# The Binder Interface on Isopenicillin N Epimerase

## The surface to be covered

The target is isopenicillin N epimerase from Mesangiospermae, in a sequence that may represent a single domain. The binder, a minibinder of 94 residues, covers a surface built from strands and the loops beside them. One loop offers glycine, threonine and proline, with acidic residues nearby; the strands present methionines and tyrosines; a second loop combines exposed backbone, a leucine and more acidic groups. This is a largely greasy, partly aromatic surface with negative charge at its edges.

Target sequence: MVVEMAEMLVKAWGTELGTPPEMCSSMAMVGMPACLGISGNSDALKLRTHLRVLFKVEVPIYYRAPLEGEVNPITGYARISHQVYNTVEDYYRFQDAIIKLL

Starting binder sequence: HPRRFFFAIRLSRRDRRFARRLLRRLRRGRLSPRRFLRRFFRRFRRGQLPPNGFEQTGSLRRVEPVSSPDFRLRVRTFVDDDGVVYSEFTIRVQ

Predicted starting complex, target first:
Amino acid sequence: MVVEMAEMLVKAWGTELGTPPEMCSSMAMVGMPACLGISGNSDALKLRTHLRVLFKVEVPIYYRAPLEGEVNPITGYARISHQVYNTVEDYYRFQDAIIKLL
Amino acid sequence: HPRRFFFAIRLSRRDRRFARRLLRRLRRGRLSPRRFLRRFFRRFRRGQLPPNGFEQTGSLRRVEPVSSPDFRLRVRTFVDDDGVVYSEFTIRVQ
Repeated sequence: MVVEMAEMLVKAWGTELGTPPEMCSSMAMVGMPACLGISGNSDALKLRTHLRVLFKVEVPIYYRAPLEGEVNPITGYARISHQVYNTVEDYYRFQDAIIKLL
Repeated sequence: HPRRFFFAIRLSRRDRRFARRLLRRLRRGRLSPRRFLRRFFRRFRRGQLPPNGFEQTGSLRRVEPVSSPDFRLRVRTFVDDDGVVYSEFTIRVQ
């Protein structure tokens, strides 16, 4: 379930998985839309807090610092765990919360 | 096909030795980026990702960057609050 739903999210957002699918047995690193403007660890923490406070969605958010010369990098990733995201509805609630923040 | 990767995994001492040897071969041009990724992902396809995510505020020690026209890699080591050591991989492929 986690890999299939994570692939749905990256398709919807035009991003990529940070973890290759063969490593996604119980969790995935899901690339976040660029328009969220994650440019540092503090931005990632703020997004996590906003999702928890405003939408009751608990999800760790991580900053991926761009590699030198990287064009159009993905800078924000959500860590989706099957232990927390174990129904299709959990994923849609997360997706809807992100859409409302765009 | 994904062109960017970002993850952290817990590596045993033996796993770290394997990863360092693989990175050395990549750096010396004796291993292509595609072969490196295939061998790495196959070796760690059941790797232990941090259960609570990886903490980017822990102790950080940079391992080594690897760069070529079609492959960029950064490996950082961090220690979580429980003293568990993780290796963070940031990758860009062509």

Binder strand 1 lies along target residues E16 to P20 and reaches the tyrosines Y62, Y63 and Y77. Binder strands 3 and 4 face the target loop from R64 to E70, while helix 2 and the loop after it approach M23 and M27. Every structure and every change in binding described here is computed, not measured. Each step is compared with the current lead, the best design so far.

## Strand 1, strand 3 and the edge of strand 4

The first step is F6N/R72N. In the starting design, binder F6 packs against target M29, Y62, Y63, R64 and Y77 and pairs its backbone with G18. Binder R72 lies against L67, and its side chain hydrogen-bonds to the backbone of E68. The edits are predicted to weaken affinity for the target by a wide margin, and the starting design remains the lead. Neither asparagine is placed reliably by the model. A small polar side chain probably cannot replace phenylalanine among the tyrosines, though the two edits are not separated here.

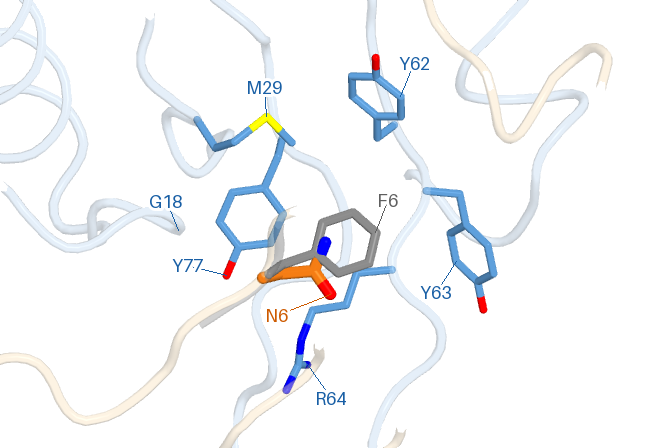
F6N, with the old side chain in gray, the new one in orange and target residues including M29, Y62, Y63 and Y77 in blue. Each close-up shows one of several predicted models, with close polar atoms joined by dashes; the text counts only contacts that most of the models share.

The next step is P50G/R92E. Binder P50, in the loop after helix 2, only grazes target R79, and R92 on strand 4 packs against E70. Carrying both edits, the binder is predicted to be improved in binding relative to the current lead, and it becomes the new lead. G50 still only grazes R79, while E92 stays against E70 despite the like charge. These contacts do not explain the gain, and neither edit can be credited alone.

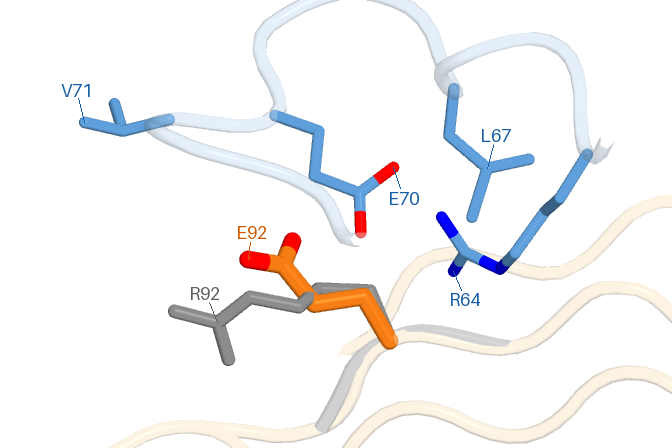
R92E beside target residues R64, L67, E70 and V71.

## Helix 2 and the loop beyond it

F41L changes a helix 2 residue whose ring packs against target P20, E22 and M23. With the edit in place, the binder is predicted to underperform the current lead badly, so F41 is kept. L41 still reaches P20 and M23 but loses E22. The smaller, non-aromatic side chain may fill this site less well, yet the modest change in contacts hardly accounts for so large a drop.

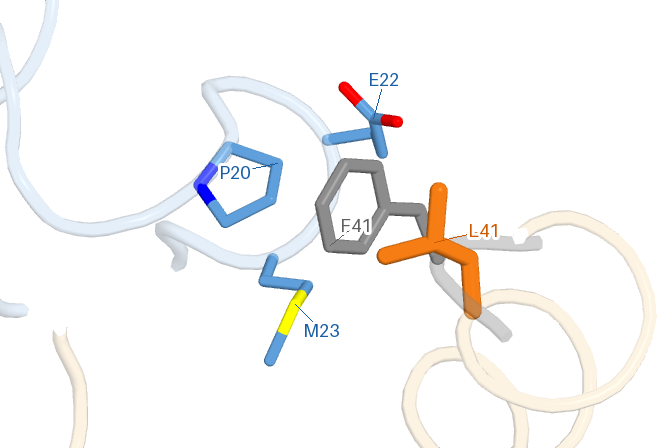
F41L near target residues P20, E22 and M23.

P51S/F54Y/R74L joins two loop edits to one on strand 3. Binder P51 sits at the margin of Y62 and R79, and F54 has no lasting contact with the target. R74 packs against A65 and L67, and its side chain hydrogen-bonds to the backbone of A65 and P66. Predicted affinity is greatly diminished versus the current lead, which is retained. The model gives no dependable position for any of the three new residues. Leucine cannot make the side-chain hydrogen bonds of R74, a plausible contributor, but the edits remain entangled.

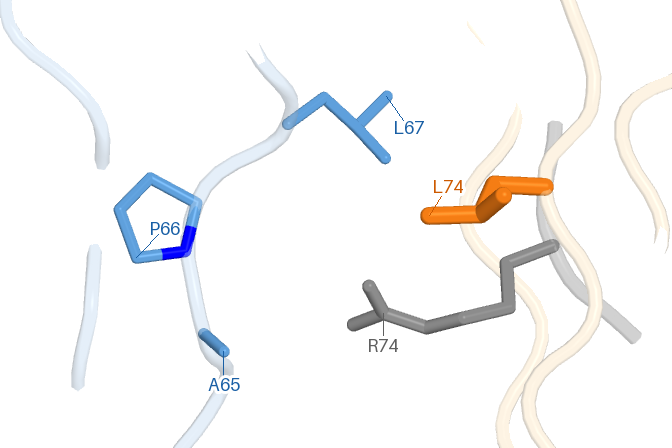
R74L against target residues A65, P66 and L67.

N52H alters a loop residue that packs against target Y62. The predicted binding is essentially unchanged relative to the current lead, and N52 stays. H52 makes no stable contact, while nearby F54 now packs against Y62. That substitute contact may offset the loss.

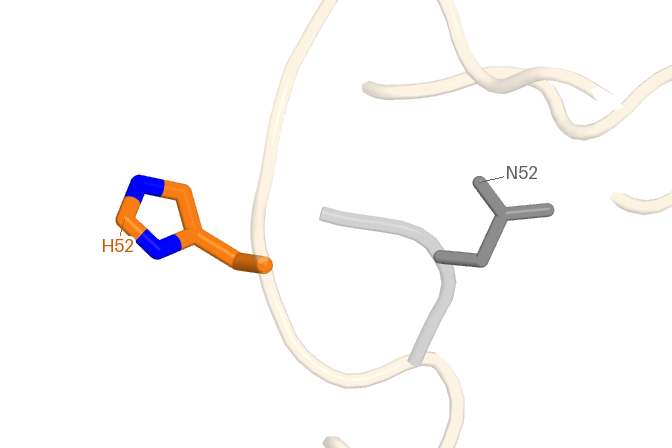
N52H, with the old binder laid onto the new pose; no target residue is close enough to be drawn.

## Between strand 4 and strand 1

E92L returns to the strand 4 edge, where E92 packs against target E70 with like charges close together. In the prediction, this edit tends to leave binding alone, and the lead does not change. L92 keeps the packing and removes the repulsion; binder D81 also gains a salt bridge with target R48. Against this, R4 no longer packs on R64, and R72 no longer packs on G69. These shifts may roughly cancel.

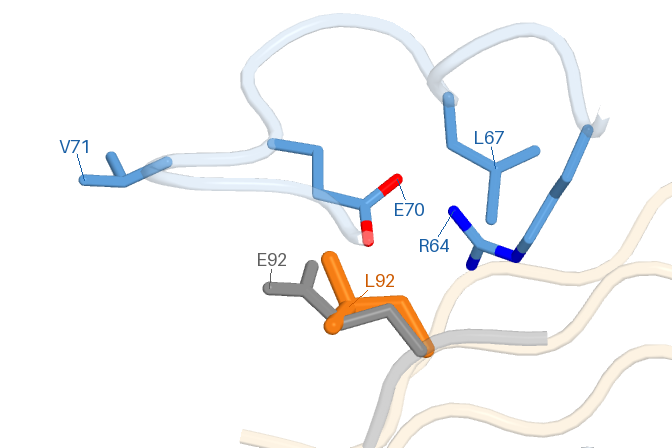
E92L beside target residues R64, L67, E70 and V71.

F5D changes a strand 1 residue that packs against target G18 and P20 and whose backbone hydrogen-bonds to R64. The edit is predicted to weaken affinity for the target severely, so F5 is retained. D5 has no reliable placement. Exchanging a large hydrophobic ring for a small charged group probably removes the packing this site needs.

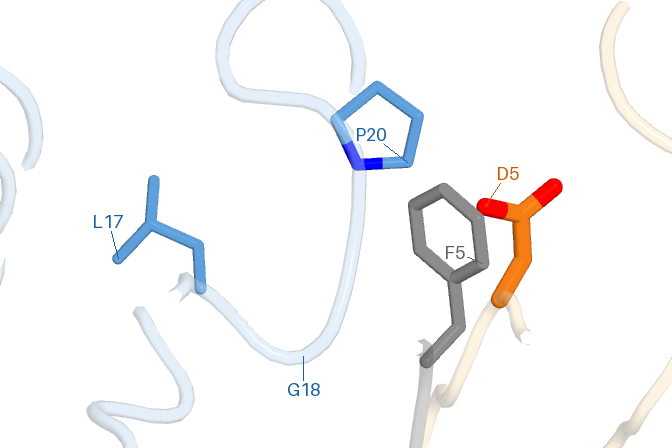
F5D near target residues L17, G18 and P20.

R74E tests strand 3 by itself. The arginine still packs against target A65 and L67, with side-chain hydrogen bonds to the backbone of A65 and P66. Carrying R74E, the binder is predicted to be heavily impaired in binding relative to the current lead, which stands. E74 is not confidently positioned. Glutamate is shorter and reverses the charge, so it probably cannot reproduce arginine's combination of reach and hydrogen bonding.

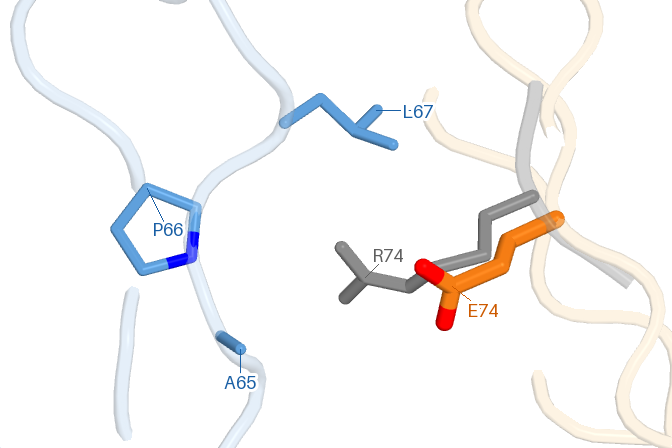
R74E near target residues A65, P66 and L67, with the variant laid onto the earlier design's pose.

F6D/N52L combines the central strand 1 phenylalanine with the loop asparagine. F6 packs among target M29, Y62, Y63, R64 and Y77, while N52 touches Y62. With both edits in place, the binder is predicted to underperform the current lead by a wide margin, and neither is carried forward. Both new side chains lack a trustworthy pose. A charged aspartate is likely to be a poor occupant of F6's greasy surroundings, though N52L could also contribute.

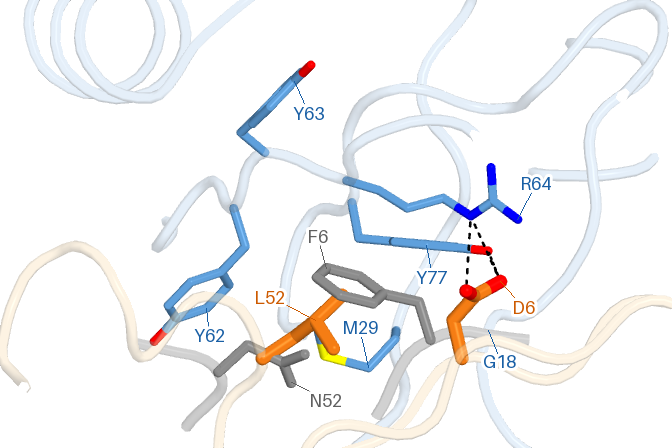
F6D/N52L, with target residues including M29, Y62, Y63 and Y77.

## Strand 1 and the rim of the loop

R4V/F41V/L49I trims three positions. Binder R4 forms a salt bridge with target E70, packs against R64, P73 and I74, and hydrogen-bonds through its side chain to the backbone of V71 and N72; its own backbone bonds to E16. F41 packs on P20, E22 and M23, and L49 on T19, M23 and M27. Predicted affinity is retained from the current lead, which is not replaced. V4 has only marginal contacts and I49 none that last, but V41 keeps all three of its neighbors. Binder R3 gains a salt bridge with E16 and a side-chain hydrogen bond to the backbone of L17, which may compensate for R4.

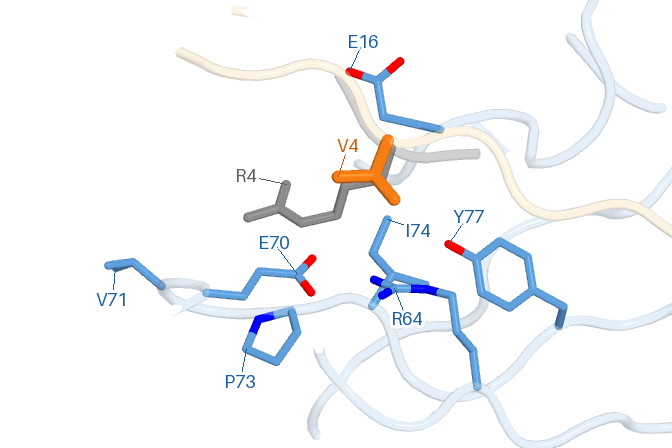
R4V among target residues including E16, R64, E70, P73 and I74.

R4S/G50F/P65E starts again from the lead's R4, with its salt bridge to E70 and close like charge at R64. G50 only brushes target R79, and P65 on strand 2 has no lasting target contact. The computed binding is improved relative to the current lead, and all three edits are carried forward. S4 touches its neighbors lightly, while R3 again bonds to E16 and L17. F50 packs against M29 and Y62, and its backbone hydrogen-bonds to R79; E65 still makes no steady contact. The added aromatic packing is a plausible source of the gain, but the edits are not separated.

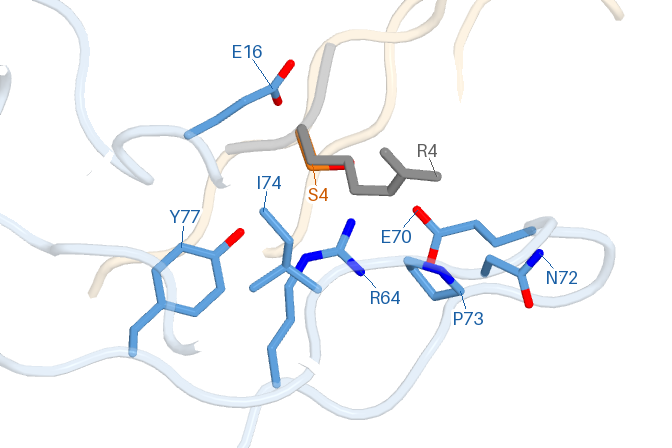
R4S among target residues including E16, R64, E70, N72 and P73.

S4L/F5W/F7H gathers three edits on strand 1. S4 lies lightly against target residues including E16, G18 and E70; F5 packs on G18, T19 and P20; F7 packs on T19 and M23. In the prediction, this combination tends to worsen binding strongly, and the lead keeps its original residues. None of the replacements is placed with confidence. Tryptophan's extra bulk or histidine's polarity may disturb the fit, but the result cannot be assigned to either.

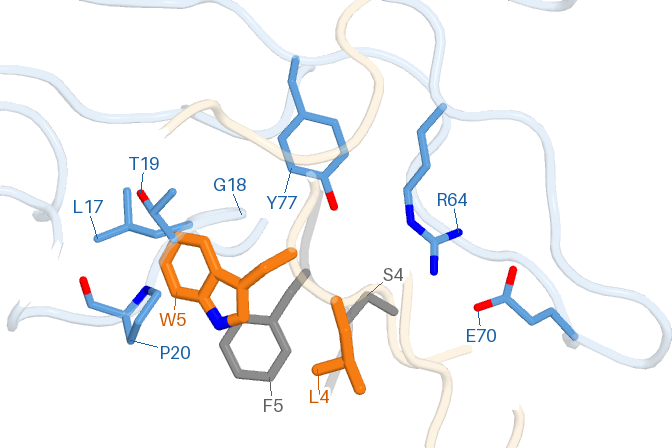
F5W/S4L near target residues including L17, G18, T19 and P20, with the variant laid onto the earlier design's pose.

F6N/F44Y pairs the central strand position with a helix 2 residue. F6 retains its packing on target M29, Y62, Y63, R64 and Y77 and its backbone pairing with G18; F44 lies only at the edge of M23. The pair is predicted to weaken affinity for the target greatly, leaving the lead in place. Neither new side chain has a dependable pose. Asparagine's polarity and small size again look unsuited to F6's site, though F44Y is not tested separately.

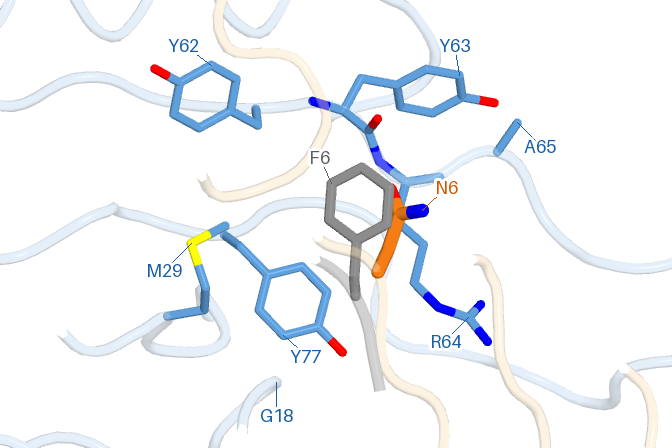
F6N among target residues including M29, Y62, Y63 and Y77, with the variant laid onto the earlier design's pose.

## The loop and strand 4 together

L49Y/I91K/E92N spans two regions. L49 packs against target T19, M27, A28 and M29, with a backbone hydrogen bond to R79. I91 hydrogen-bonds through its backbone to R64, and E92 remains against E70. Carrying these edits, the binder is predicted to be much impaired in binding relative to the current lead, so all three are dropped. Their new contacts cannot be read reliably. Tyrosine may be too large for L49's place, but no single edit can be blamed.

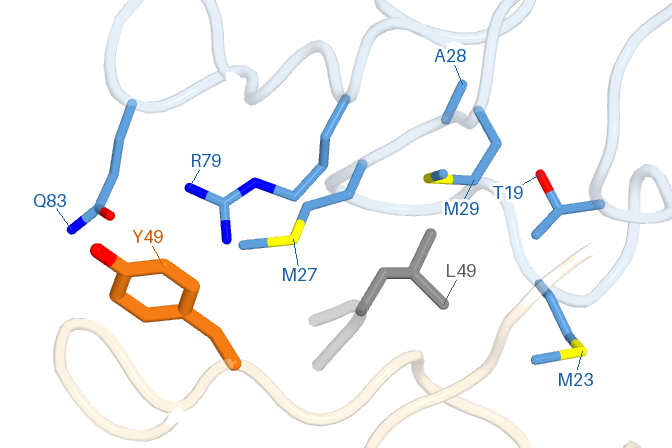
L49Y near target residues including T19, M27, M29 and R79, with the variant laid onto the earlier design's pose.

## The three phenylalanines and their arginine neighbor

F5L/F6L/F7M replaces three neighboring rings with flexible hydrophobic side chains. F5 packs on target G18, T19 and P20, F6 among the tyrosines, and F7 on T19 and M23. With the edits in place, the binder is predicted to underperform the current lead by far, and the phenylalanines remain. The model settles on no convincing pose for the new residues. Hydrophobicity alone seems insufficient here; losing three aromatic rings may be the cost, shared in unknown proportions.

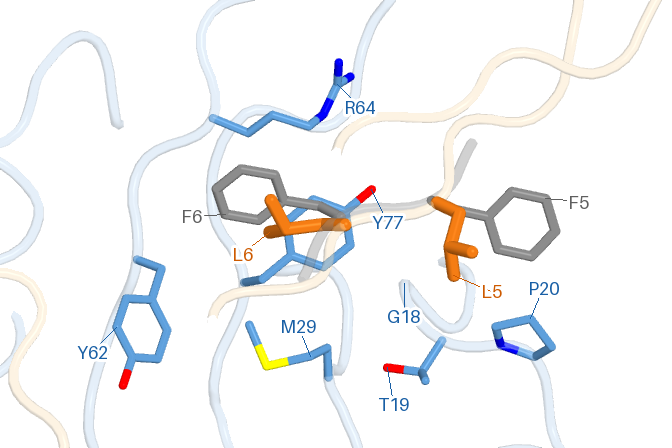
F6L/F5L among target residues including G18, P20, M29, Y62 and Y77.

R72Q isolates the strand 3 arginine, which packs against target L67 and G69 and hydrogen-bonds through its side chain to the backbone of E68. Predicted affinity is greatly diminished versus the current lead, and R72 is kept. Q72 still packs on L67 but loses G69 and the bond to E68. R3 also loses its bonds to E16 and L17, and F5 its backbone bond to R64. Glutamine's shorter, neutral side chain probably cannot do arginine's work.

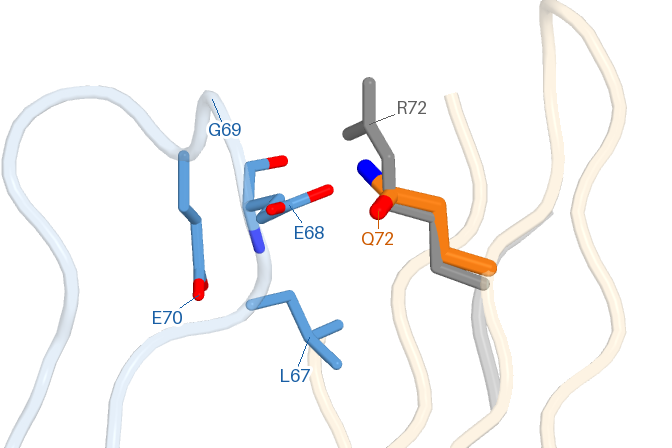
R72Q near target residues L67, E68, G69 and E70.

F6M/R72F changes both partners of an earlier pairing. F6 packs among target M29, Y62, Y63, R64 and Y77, while R72 holds L67, G69 and the backbone of E68. The computed binding is far weaker relative to the current lead, which is unchanged. Neither replacement is confidently placed. Methionine lacks F6's ring, and phenylalanine cannot make R72's side-chain hydrogen bond; either loss may matter.

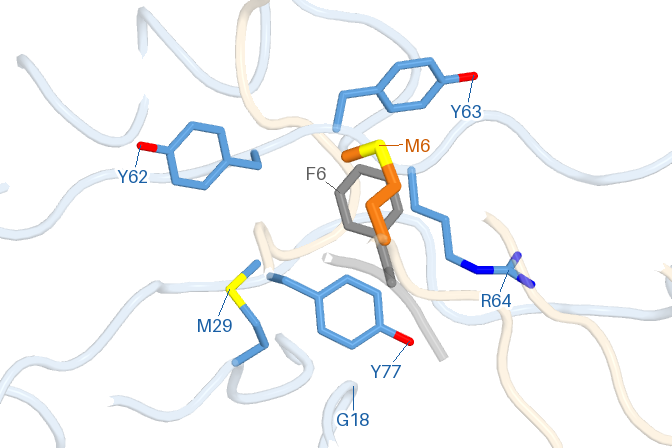
F6M among target residues including M29, Y62, Y63 and Y77, with the variant laid onto the earlier design's pose.

## The strand 4 edge

E92R replaces the glutamate that packs against target E70 despite their like charges. In the prediction, this edit tends to improve binding, and it becomes part of the new lead. R92 only skims R64, L67 and E70. Elsewhere, Q56 packs on Y62 and hydrogen-bonds through its side chain to the backbone of Y63, while T57 packs on N41. Contacts from F5 to R64, F6 to M29 and E55 to Y62 are lost. Relief of repulsion may help, but E92L also removed it without a predicted gain, so the new loop contacts may matter too.

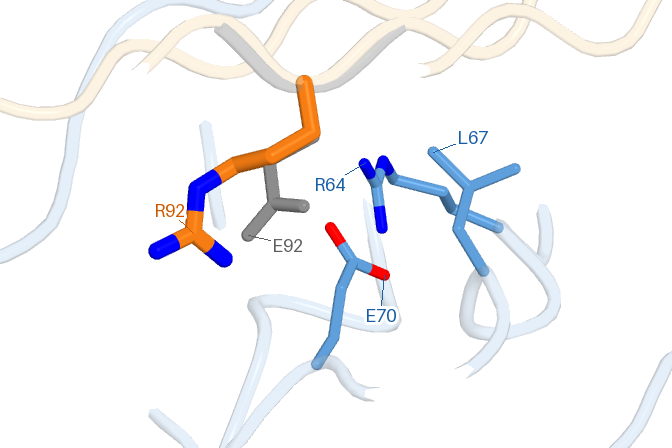
E92R near target residues R64, L67 and E70.

This is the best design overall, predicted to bind far better than the starting design. It differs from the start by R4S, P50F and P65E, with the original arginine restored at position 92.

Final binder sequence: HPRSFFFAIRLSRRDRRFARRLLRRLRRGRLSPRRFLRRFFRRFRRGQLFPNGFEQTGSLRRVEEVSSPDFRLRVRTFVDDDGVVYSEFTIRVQ

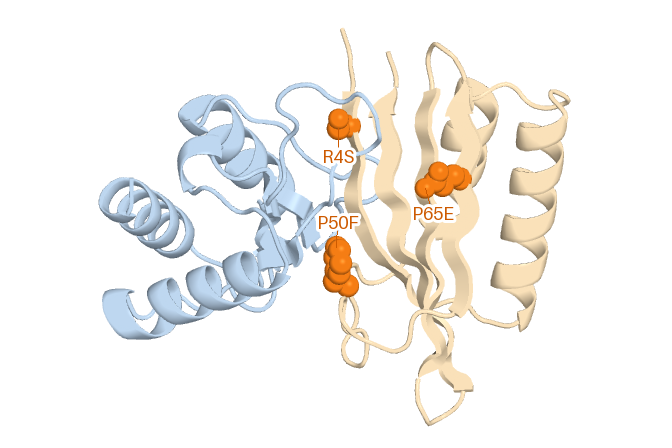
The whole final complex, with the target in pale blue, the binder in pale orange and the side chains that differ from the start as orange spheres.

## What this target wants from a binder

The predictions favor phenylalanine at binder positions 5, 6 and 7, facing the G18 to P20 loop, M23 and the tyrosines. The evidence is firmest against aspartate at position 5. At position 6, every polar, charged or flexible replacement tried coincides with a large predicted loss, though always alongside another edit. Position 7 was changed only in company, so its own requirement is less certain.

Arginines at 72 and 74 are favored for their reach along the target loop from A65 to G69 and their side-chain hydrogen bonds to its backbone. Glutamine at 72 and glutamate at 74 are each predicted to be costly on their own.

The remaining positions call for more caution. F41 is preferred over leucine alone, yet valine is tolerated alongside other edits. Position 4 can lose its arginine in some combinations, perhaps because R3 takes over contacts with E16. An aromatic residue at 50 is promising beside M29 and Y62, but its benefit has not been isolated. At 92, arginine is favored in the final setting, although earlier results show that charge alone does not settle the choice. The safest course is to preserve the aromatic strand and the two loop-binding arginines, and to avoid placing small polar or acidic side chains where those residues make their contacts.